The target is a Knr4/Smi1-like domain-containing protein from Eubacteriales.

Target sequence: MEKIKELVCLCEQIASDYGDDASWFKQPASDEMISNWENKHNVFIPETYKEWLSFTNEAQIRNSLAHFYGPDKFVMNSGDLPEDLIVIADLIGDGEQLCFSKITRNFVWVDHGELEIIDDFGAVLSEIIRMLKPKSCLSPEMKELLMNMVKNNSQDKKRNNGNERNNR

Starting minibinder: SAYEIIEKEIDIILEKMKNASFSELPDLLEYIKKARNFAFKIAKTREEIELQEIISDLVEIVETAIEELEAEQ

Structure prediction before any mutation:
Amino acid sequence: MEKIKELVCLCEQIASDYGDDASWFKQPASDEMISNWENKHNVFIPETYKEWLSFTNEAQIRNSLAHFYGPDKFVMNSGDLPEDLIVIADLIGDGEQLCFSKITRNFVWVDHGELEIIDDFGAVLSEIIRMLKPKSCLSPEMKELLMNMVKNNSQDKKRNNGNERNNR
Amino acid sequence: SAYEIIEKEIDIILEKMKNASFSELPDLLEYIKKARNFAFKIAKTREEIELQEIISDLVEIVETAIEELEAEQ
Repeated sequence: MEKIKELVCLCEQIASDYGDDASWFKQPASDEMISNWENKHNVFIPETYKEWLSFTNEAQIRNSLAHFYGPDKFVMNSGDLPEDLIVIADLIGDGEQLCFSKITRNFVWVDHGELEIIDDFGAVLSEIIRMLKPKSCLSPEMKELLMNMVKNNSQDKKRNNGNERNNR
Repeated sequence: SAYEIIEKEIDIILEKMKNASFSELPDLLEYIKKARNFAFKIAKTREEIELQEIISDLVEIVETAIEELEAEQ
């Protein structure tokens, strides 16, 4: 629950900062929909993902960073994955996926055939939150060099404009 | 590709930063913010997101430069 609040707050801040909302959250899944899916497939959805579903049945985070599905859109037996893995999200727009195992009920982050086991959905949300937080990519040295360039060049133009009277 | 689009935009921004007068800096900042927002929408891979974050750094740089130059008046 606290990770959900942190994620929503961060998504709202991003929308405010950028003037565009690339994130959205649909209405919660009902207990009936969840139970019906579990009974139909004889599969137990992990409890920490059911907590997420009680918040939202489907969500998209920053365009392509994460797209989490509800039970009506889970993908079973997706071809290149072990038979026990059920796909519940698409992550990072380069074909990474989040699954859970219908046998162990662990989460599995799939990255180009490599599998990382994760024991609860809160840890998945923590990684998404980490990826959403602003990062600085330029070194401090490069930032200072570029800032000085902007200041010096803009001031040079200001001084040149102010010197016209000396030419007469 | 999104990578090439964002990379080209960074080159344009850097050239504008070299040439902007003090009176042009607010318009340049607005241009960079729009470019950041567009890059944010189209960036999908880790490398594209890193390029978008560079544009975010350039926003901060120009914002700080404007603040410092105004404080020197």

All structures and binding effects here are computed rather than measured, and may be mistaken.

Trial 1 changes the binder's leucine 14 to arginine, glutamate 60 to glutamine and alanine 65 to leucine. The old residues meet the target's Leu146, Lys143 (a salt bridge) and Val150, respectively. The variant is predicted to perform far worse than the starting design, which remains the incumbent. No reliable pose emerges; charge beside a hydrophobic patch, a lost salt bridge or crowding could be responsible.

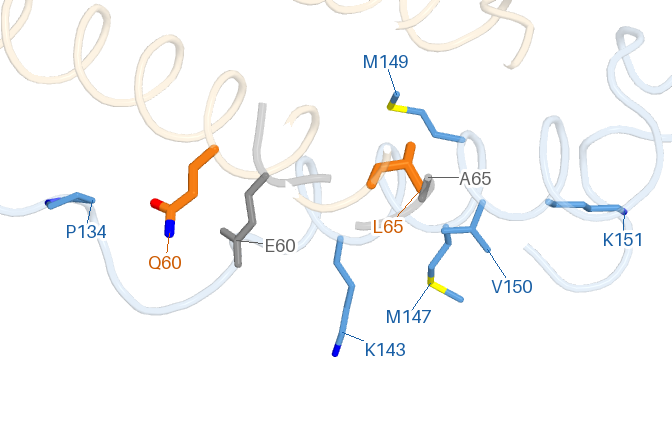
Alanine 65 to leucine and glutamate 60 to glutamine near the target's Val150 and Lys143, with old side chains gray, new ones orange and target residues blue. The close-ups each come from a single predicted structure, whose polar contacts are dashed; the text follows the consensus of the predictions, so the two can differ.

Trial 2 changes asparagine 19 to histidine, glutamate 53 to proline and leucine 58 to phenylalanine. Asn19 grazes the target's Lys157, Glu53 meets its Lys135 and Cys137, and Leu58 brushes its Leu138 and Leu146. The variant likely ranks alongside the incumbent, which stays. His19 gains a backbone hydrogen bond to Lys157, perhaps offsetting Pro53's lost salt bridge to Lys135, while Phe58 remains peripheral.

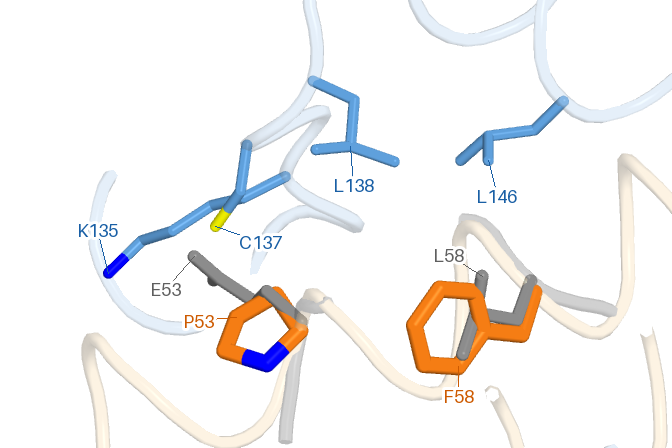
Glutamate 53 to proline and leucine 58 to phenylalanine, with the target's Lys135, Cys137, Leu138 and Leu146.

Trial 3 changes leucine 25 to glutamine, arginine 36 to leucine and glutamate 68 to tryptophan. Leu25 rests on the target's Val150, Arg36 hydrogen-bonds to its Asp17 backbone, and Glu68 pairs with its Lys151. The computed binding call is a large loss. Without a dependable pose the cause is uncertain, though each edit removes chemistry suited to its partner.

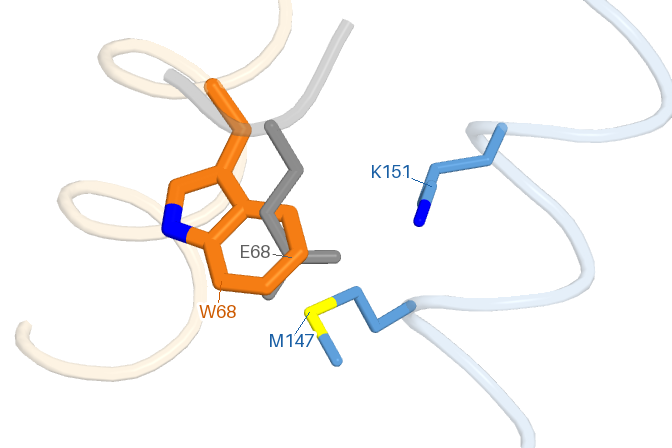
Glutamate 68 to tryptophan, overlaid on the earlier pose, with the target's Met147 and Lys151.

Trial 4 changes phenylalanine 40 to leucine, isoleucine 49 to valine and leucine 58 to arginine. Phe40 lies against the target's Ile14, Tyr18 and Arg62, Ile49 also meets Arg62, and Leu58 skims the target's two leucines. The prediction is severe impairment, with no trustworthy pose. Smaller side chains may underfill the site, and arginine suits leucine neighbors poorly.

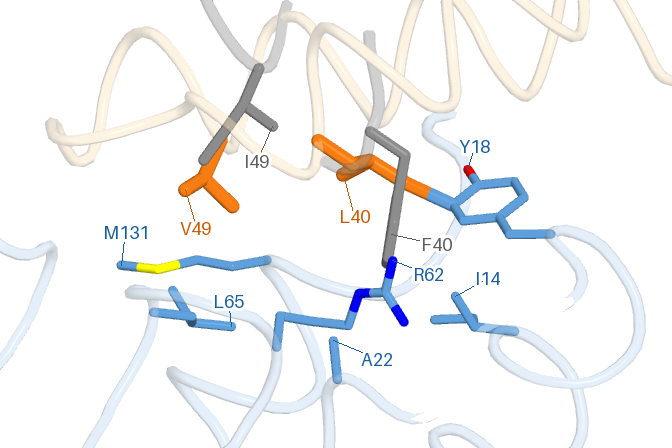
Phenylalanine 40 to leucine and isoleucine 49 to valine, with the target's Ile14, Tyr18 and Arg62.

Trial 5 changes alanine 20 to tyrosine, phenylalanine 40 to tyrosine and arginine 46 to lysine. Ala20 lightly touches the target around Ser154, Phe40 occupies the Tyr18 site, and Arg46 meets the target's Ile92 and Glu96. The variant is predicted to perform better and becomes the incumbent. Tyr40 keeps the ring contacts and adds the target's Asp21, Lys46 preserves the Glu96 salt bridge, and Tyr20 stays marginal. The hydroxyl at 40 plausibly suits this partly polar site, though no edit is isolated.

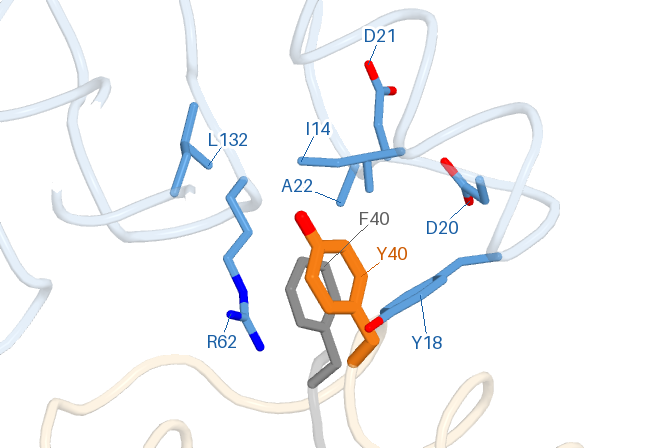
Phenylalanine 40 to tyrosine, with the target's Ile14, Tyr18, Asp21 and Arg62.

Trial 6 changes glutamate 24 to leucine, lysine 46 to isoleucine and alanine 65 to valine. Glu24 has no lasting partner, Lys46 pairs with the target's Glu96, and Ala65 touches its Val150. The variant likely ranks far below the incumbent. No convincing pose forms, and losing the positive charge at 46 is one possible cause.

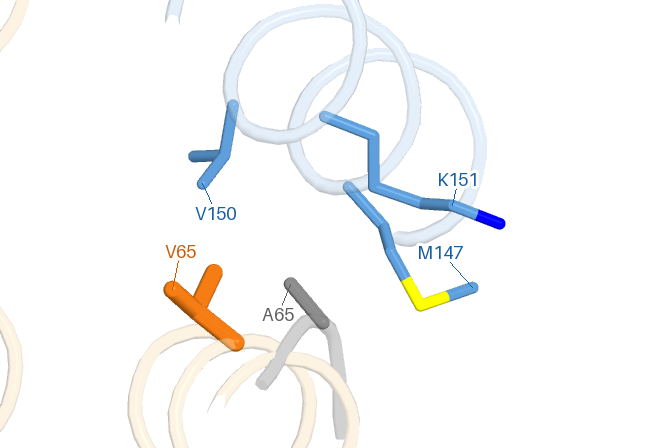
Alanine 65 to valine, overlaid on the earlier pose, with the target's Met147, Val150 and Lys151.

Trial 7 changes glutamate 50 to lysine, aspartate 57 to tryptophan and threonine 64 to methionine. Glu50 touches the target's Cys137 and Thr64 its Met147. Asp57 hydrogen-bonds to the target's Ser136 and the backbone of Cys137 and Leu138, and pairs with Lys143. The modelled call is a large loss. Met64 adds contact with Lys143, but Lys50 disengages and Trp57 loses the whole polar network, probably the main cost.

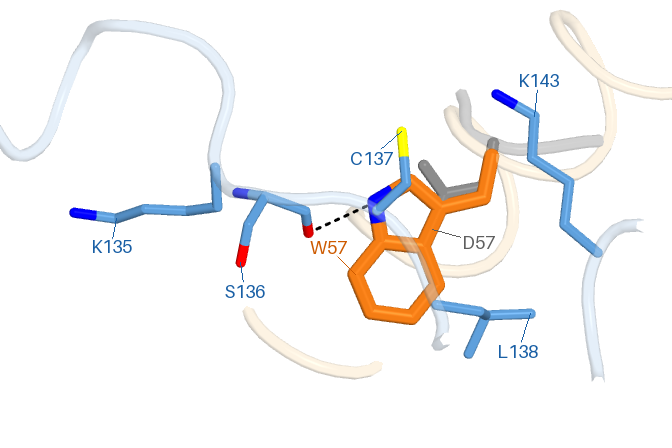
Aspartate 57 to tryptophan, with the target's Ser136, Cys137, Leu138 and Lys143.

Trial 8 changes tyrosine 20 to alanine, glutamate 24 to lysine and alanine 65 to valine. Tyr20 is marginal, Glu24 has no partner, and Ala65 reaches only the target's Val150. The result is a probable improvement, and this variant becomes the incumbent. Val65 spans the target's Met147, Val150 and Lys151, while the other edits add no contacts. Fuller hydrophobic packing may explain the gain, suggesting that trial 6 suffered from its other edits.

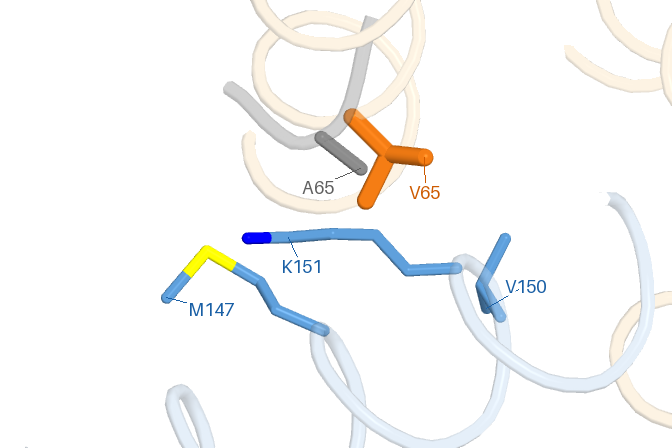
Alanine 65 to valine, with the target's Met147, Val150 and Lys151.

Trial 9 changes leucine 58 to phenylalanine, glutamate 60 to glutamine and isoleucine 61 to alanine. Leu58 is peripheral, Glu60 pairs with the target's Lys143, and Ile61 nestles among its Lys143, Leu146 and Met147. The variant is expected to perform far worse than the incumbent. The pose shifts: Phe58 loses contact, Gln60 bonds to the target's Ser136, and Ala61 meets only its Leu138. Losing both hydrophobic bulk and a salt bridge likely unseats the binder's third helix.

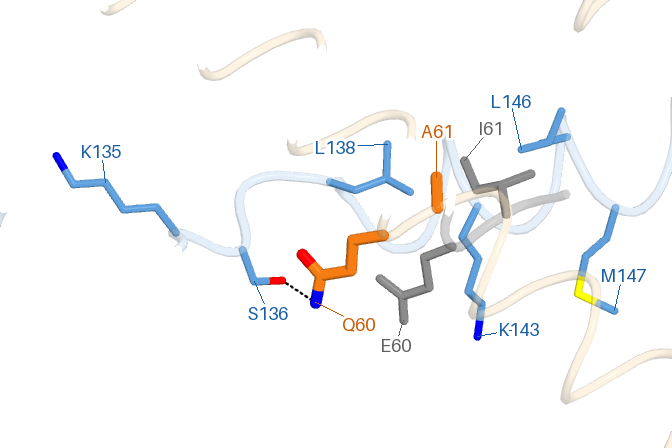
Isoleucine 61 to alanine and glutamate 60 to glutamine, with the target's Ser136, Leu138, Lys143, Leu146 and Met147.

Trial 10 changes alanine 43 to tyrosine and lysine 44 to leucine, in a binder loop. Ala43 grazes the target's Arg62 and Asn63, and Lys44 leans on its Ser64. The variant likely ranks far below the incumbent. Both new residues touch Ser64, but the binder's Tyr40, Ile49 and Ile54 each lose a contact, suggesting that the altered loop disturbs the surrounding fit.

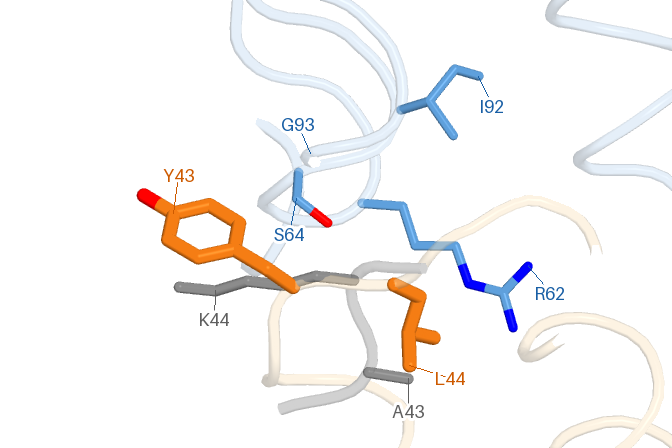
Lysine 44 to leucine and alanine 43 to tyrosine, with the target's Arg62 and Ser64.

Trial 11 changes isoleucine 13 to threonine, asparagine 37 to glycine and aspartate 57 to glutamate. Ile13 has no steady partner, Asn37 hydrogen-bonds to the target's Tyr18 backbone, and Asp57 holds its polar network. The predicted call is a loss. Gly37 gives up its bond, and Glu57 keeps the hydrogen bonds but misses the target's Lys143, perhaps because it is too long.

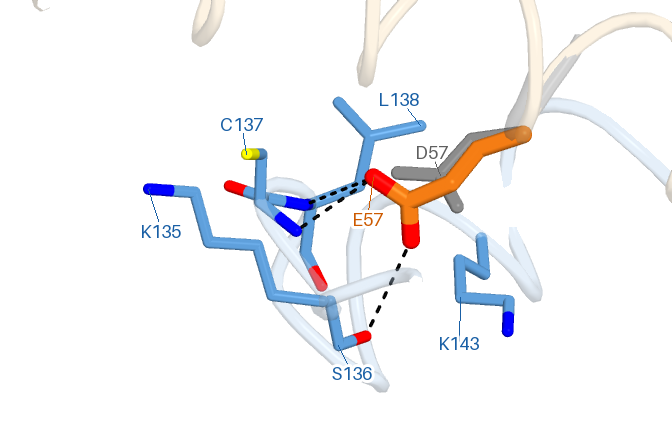
Aspartate 57 to glutamate, with the target's Ser136, Cys137, Leu138 and Lys143.

Trial 12 changes asparagine 19 to serine, leucine 25 to threonine and leucine 69 to valine. Asn19 skims the target's Lys157, Leu25 now meets its Ser154, and Leu69 its Gln155. Severe impairment is probable. Thr25 hydrogen-bonds to Ser154, but Ser19 stays marginal and Val69 loses contact. The bond apparently cannot replace the packing of two leucines.

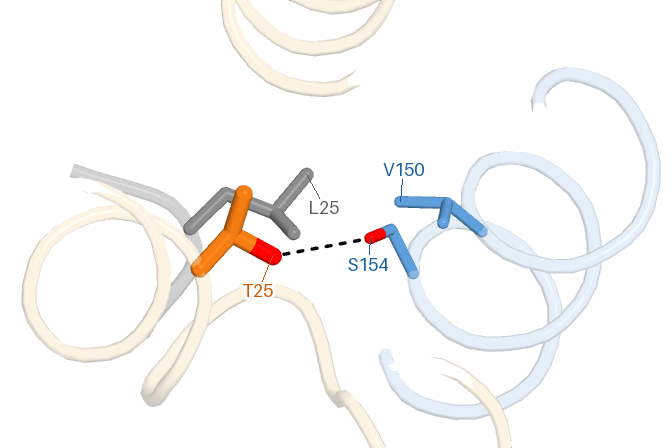
Leucine 25 to threonine, with the target's Val150 and Ser154.

Trial 13 changes lysine 18 to glycine, arginine 36 to histidine and isoleucine 61 to leucine. Lys18 touches the target's Met149, Arg36 bonds to its Asp17 backbone, and Ile61 sits among its Lys143, Leu146 and Met147. The variant is predicted to perform far worse. Leu61 keeps those partners, but the Met149 contact and Asp17 bond vanish, as do Asn37's hydrogen bond and Asp57's salt bridge on the binder. These scattered losses probably add up.

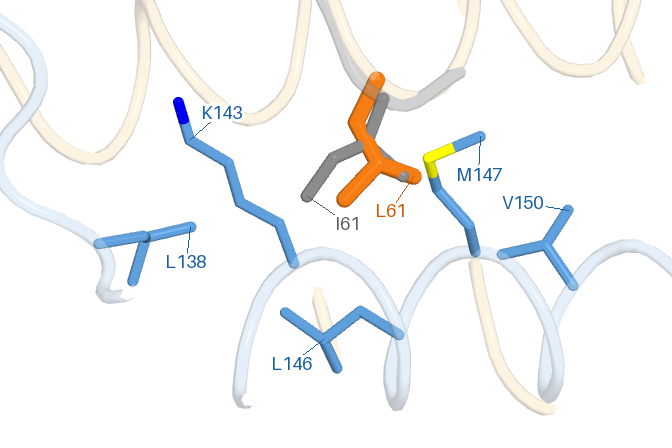
Isoleucine 61 to leucine, with the target's Lys143, Leu146 and Met147.

Trial 14 changes aspartate 27 to glutamate and leucine 58 to phenylalanine. Asp27 has no steady partner, and Leu58 only brushes the target's Leu138 and Leu146. The variant likely ranks above the incumbent and replaces it. Glu27 stays off the interface, while Phe58 settles against both leucines. The larger ring plausibly fills a gap, although trials 2 and 9 suggest that this depends on the surrounding residues.

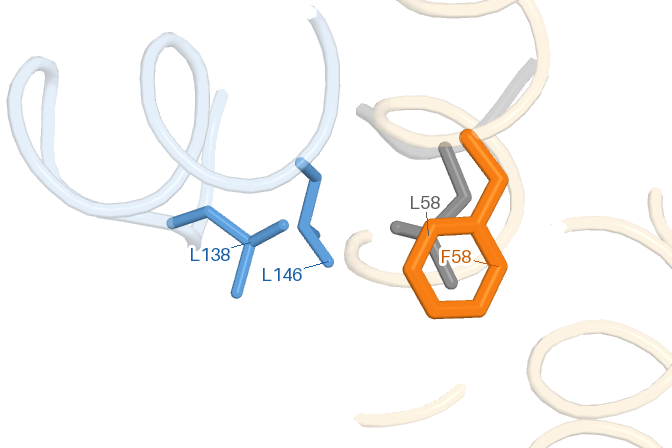
Leucine 58 to phenylalanine, with the target's Leu138 and Leu146.

Trial 15 changes lysine 44 to arginine, lysine 46 to glutamate and glutamate 53 to leucine. Lys44 meets the target's Asn63 and Ser64, Lys46 its Ile92 and Glu96, and Glu53 its Lys135. The computed call is a large loss. Arg44 drops a backbone bond to Ser64, Leu53 still touches Lys135, and Glu46 disengages, plausibly repelled by Glu96.

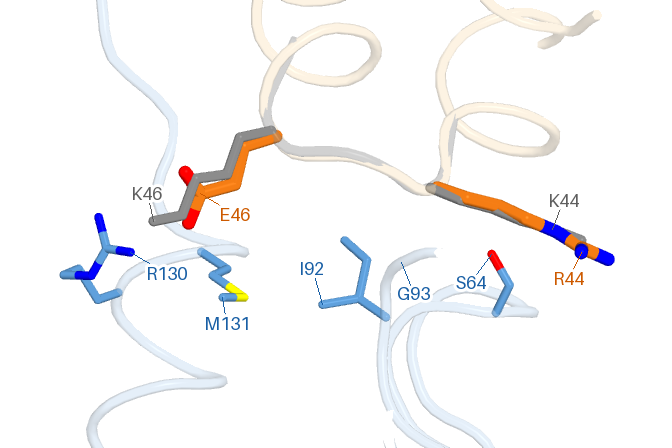
Lysine 44 to arginine and lysine 46 to glutamate, with the old binder overlaid on the new pose, near the target's Ser64 and Ile92.

Trial 16 changes tyrosine 40 to phenylalanine, lysine 46 to arginine and valine 65 to alanine, restoring starting residues. Tyr40's partners include the target's Asp21, Lys46 pairs with its Glu96, and Val65 spans its Met147, Val150 and Lys151. The prediction is severe impairment. Arg46 keeps the salt bridge, but Phe40 trades Asp21 for the target's Ala22, and Ala65 retains only Val150. This supports the earlier edits as a group without separating them.

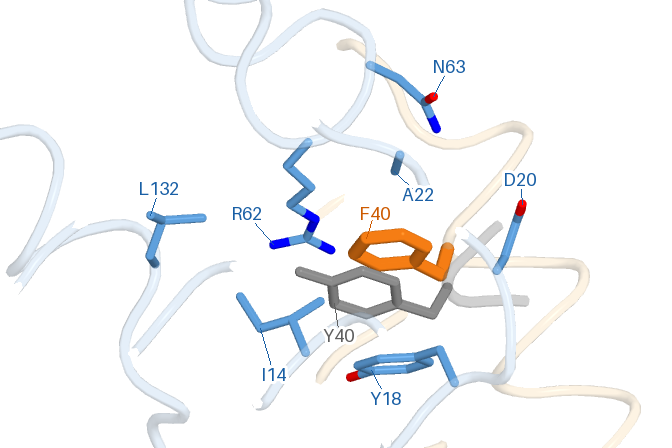
Tyrosine 40 to phenylalanine, with the target's Ile14, Tyr18, Ala22 and Arg62.

The best design is that of trial 14, predicted to bind far better than the start, with a confidently modelled interface. It carries Lys24, Glu27, Tyr40, Lys46, Phe58 and Val65.

Final sequence: SAYEIIEKEIDIILEKMKNASFSKLPELLEYIKKARNFAYKIAKTKEEIELQEIISDFVEIVETVIEELEAEQ

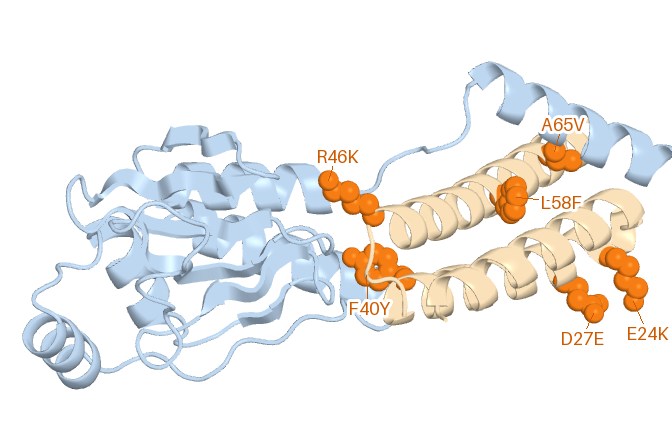
The final complex, with the target pale blue, the binder pale orange and side chains that differ from the start as orange spheres.

The predictions favor a hydrophobic binder face along the target's Leu138, Leu146, Met147 and Val150, supplied by Phe58, Ile61, Val65 and Leu25. Beside it, they favor a short acid at binder position 57 for the target's Ser136 loop and Lys143, and glutamates at 60 and 68 for its Lys143 and Lys151. Around the target's Tyr18, they favor tyrosine at 40, supported by Arg36 and Asn37, while position 46 needs a positive charge facing the target's Glu96. Judging from combined edits, they disfavor charge on the hydrophobic face, shrinking its side chains, bulk at 57, hydrophobic replacements at 43 and 44, and neutralizing or reversing the charge at 46.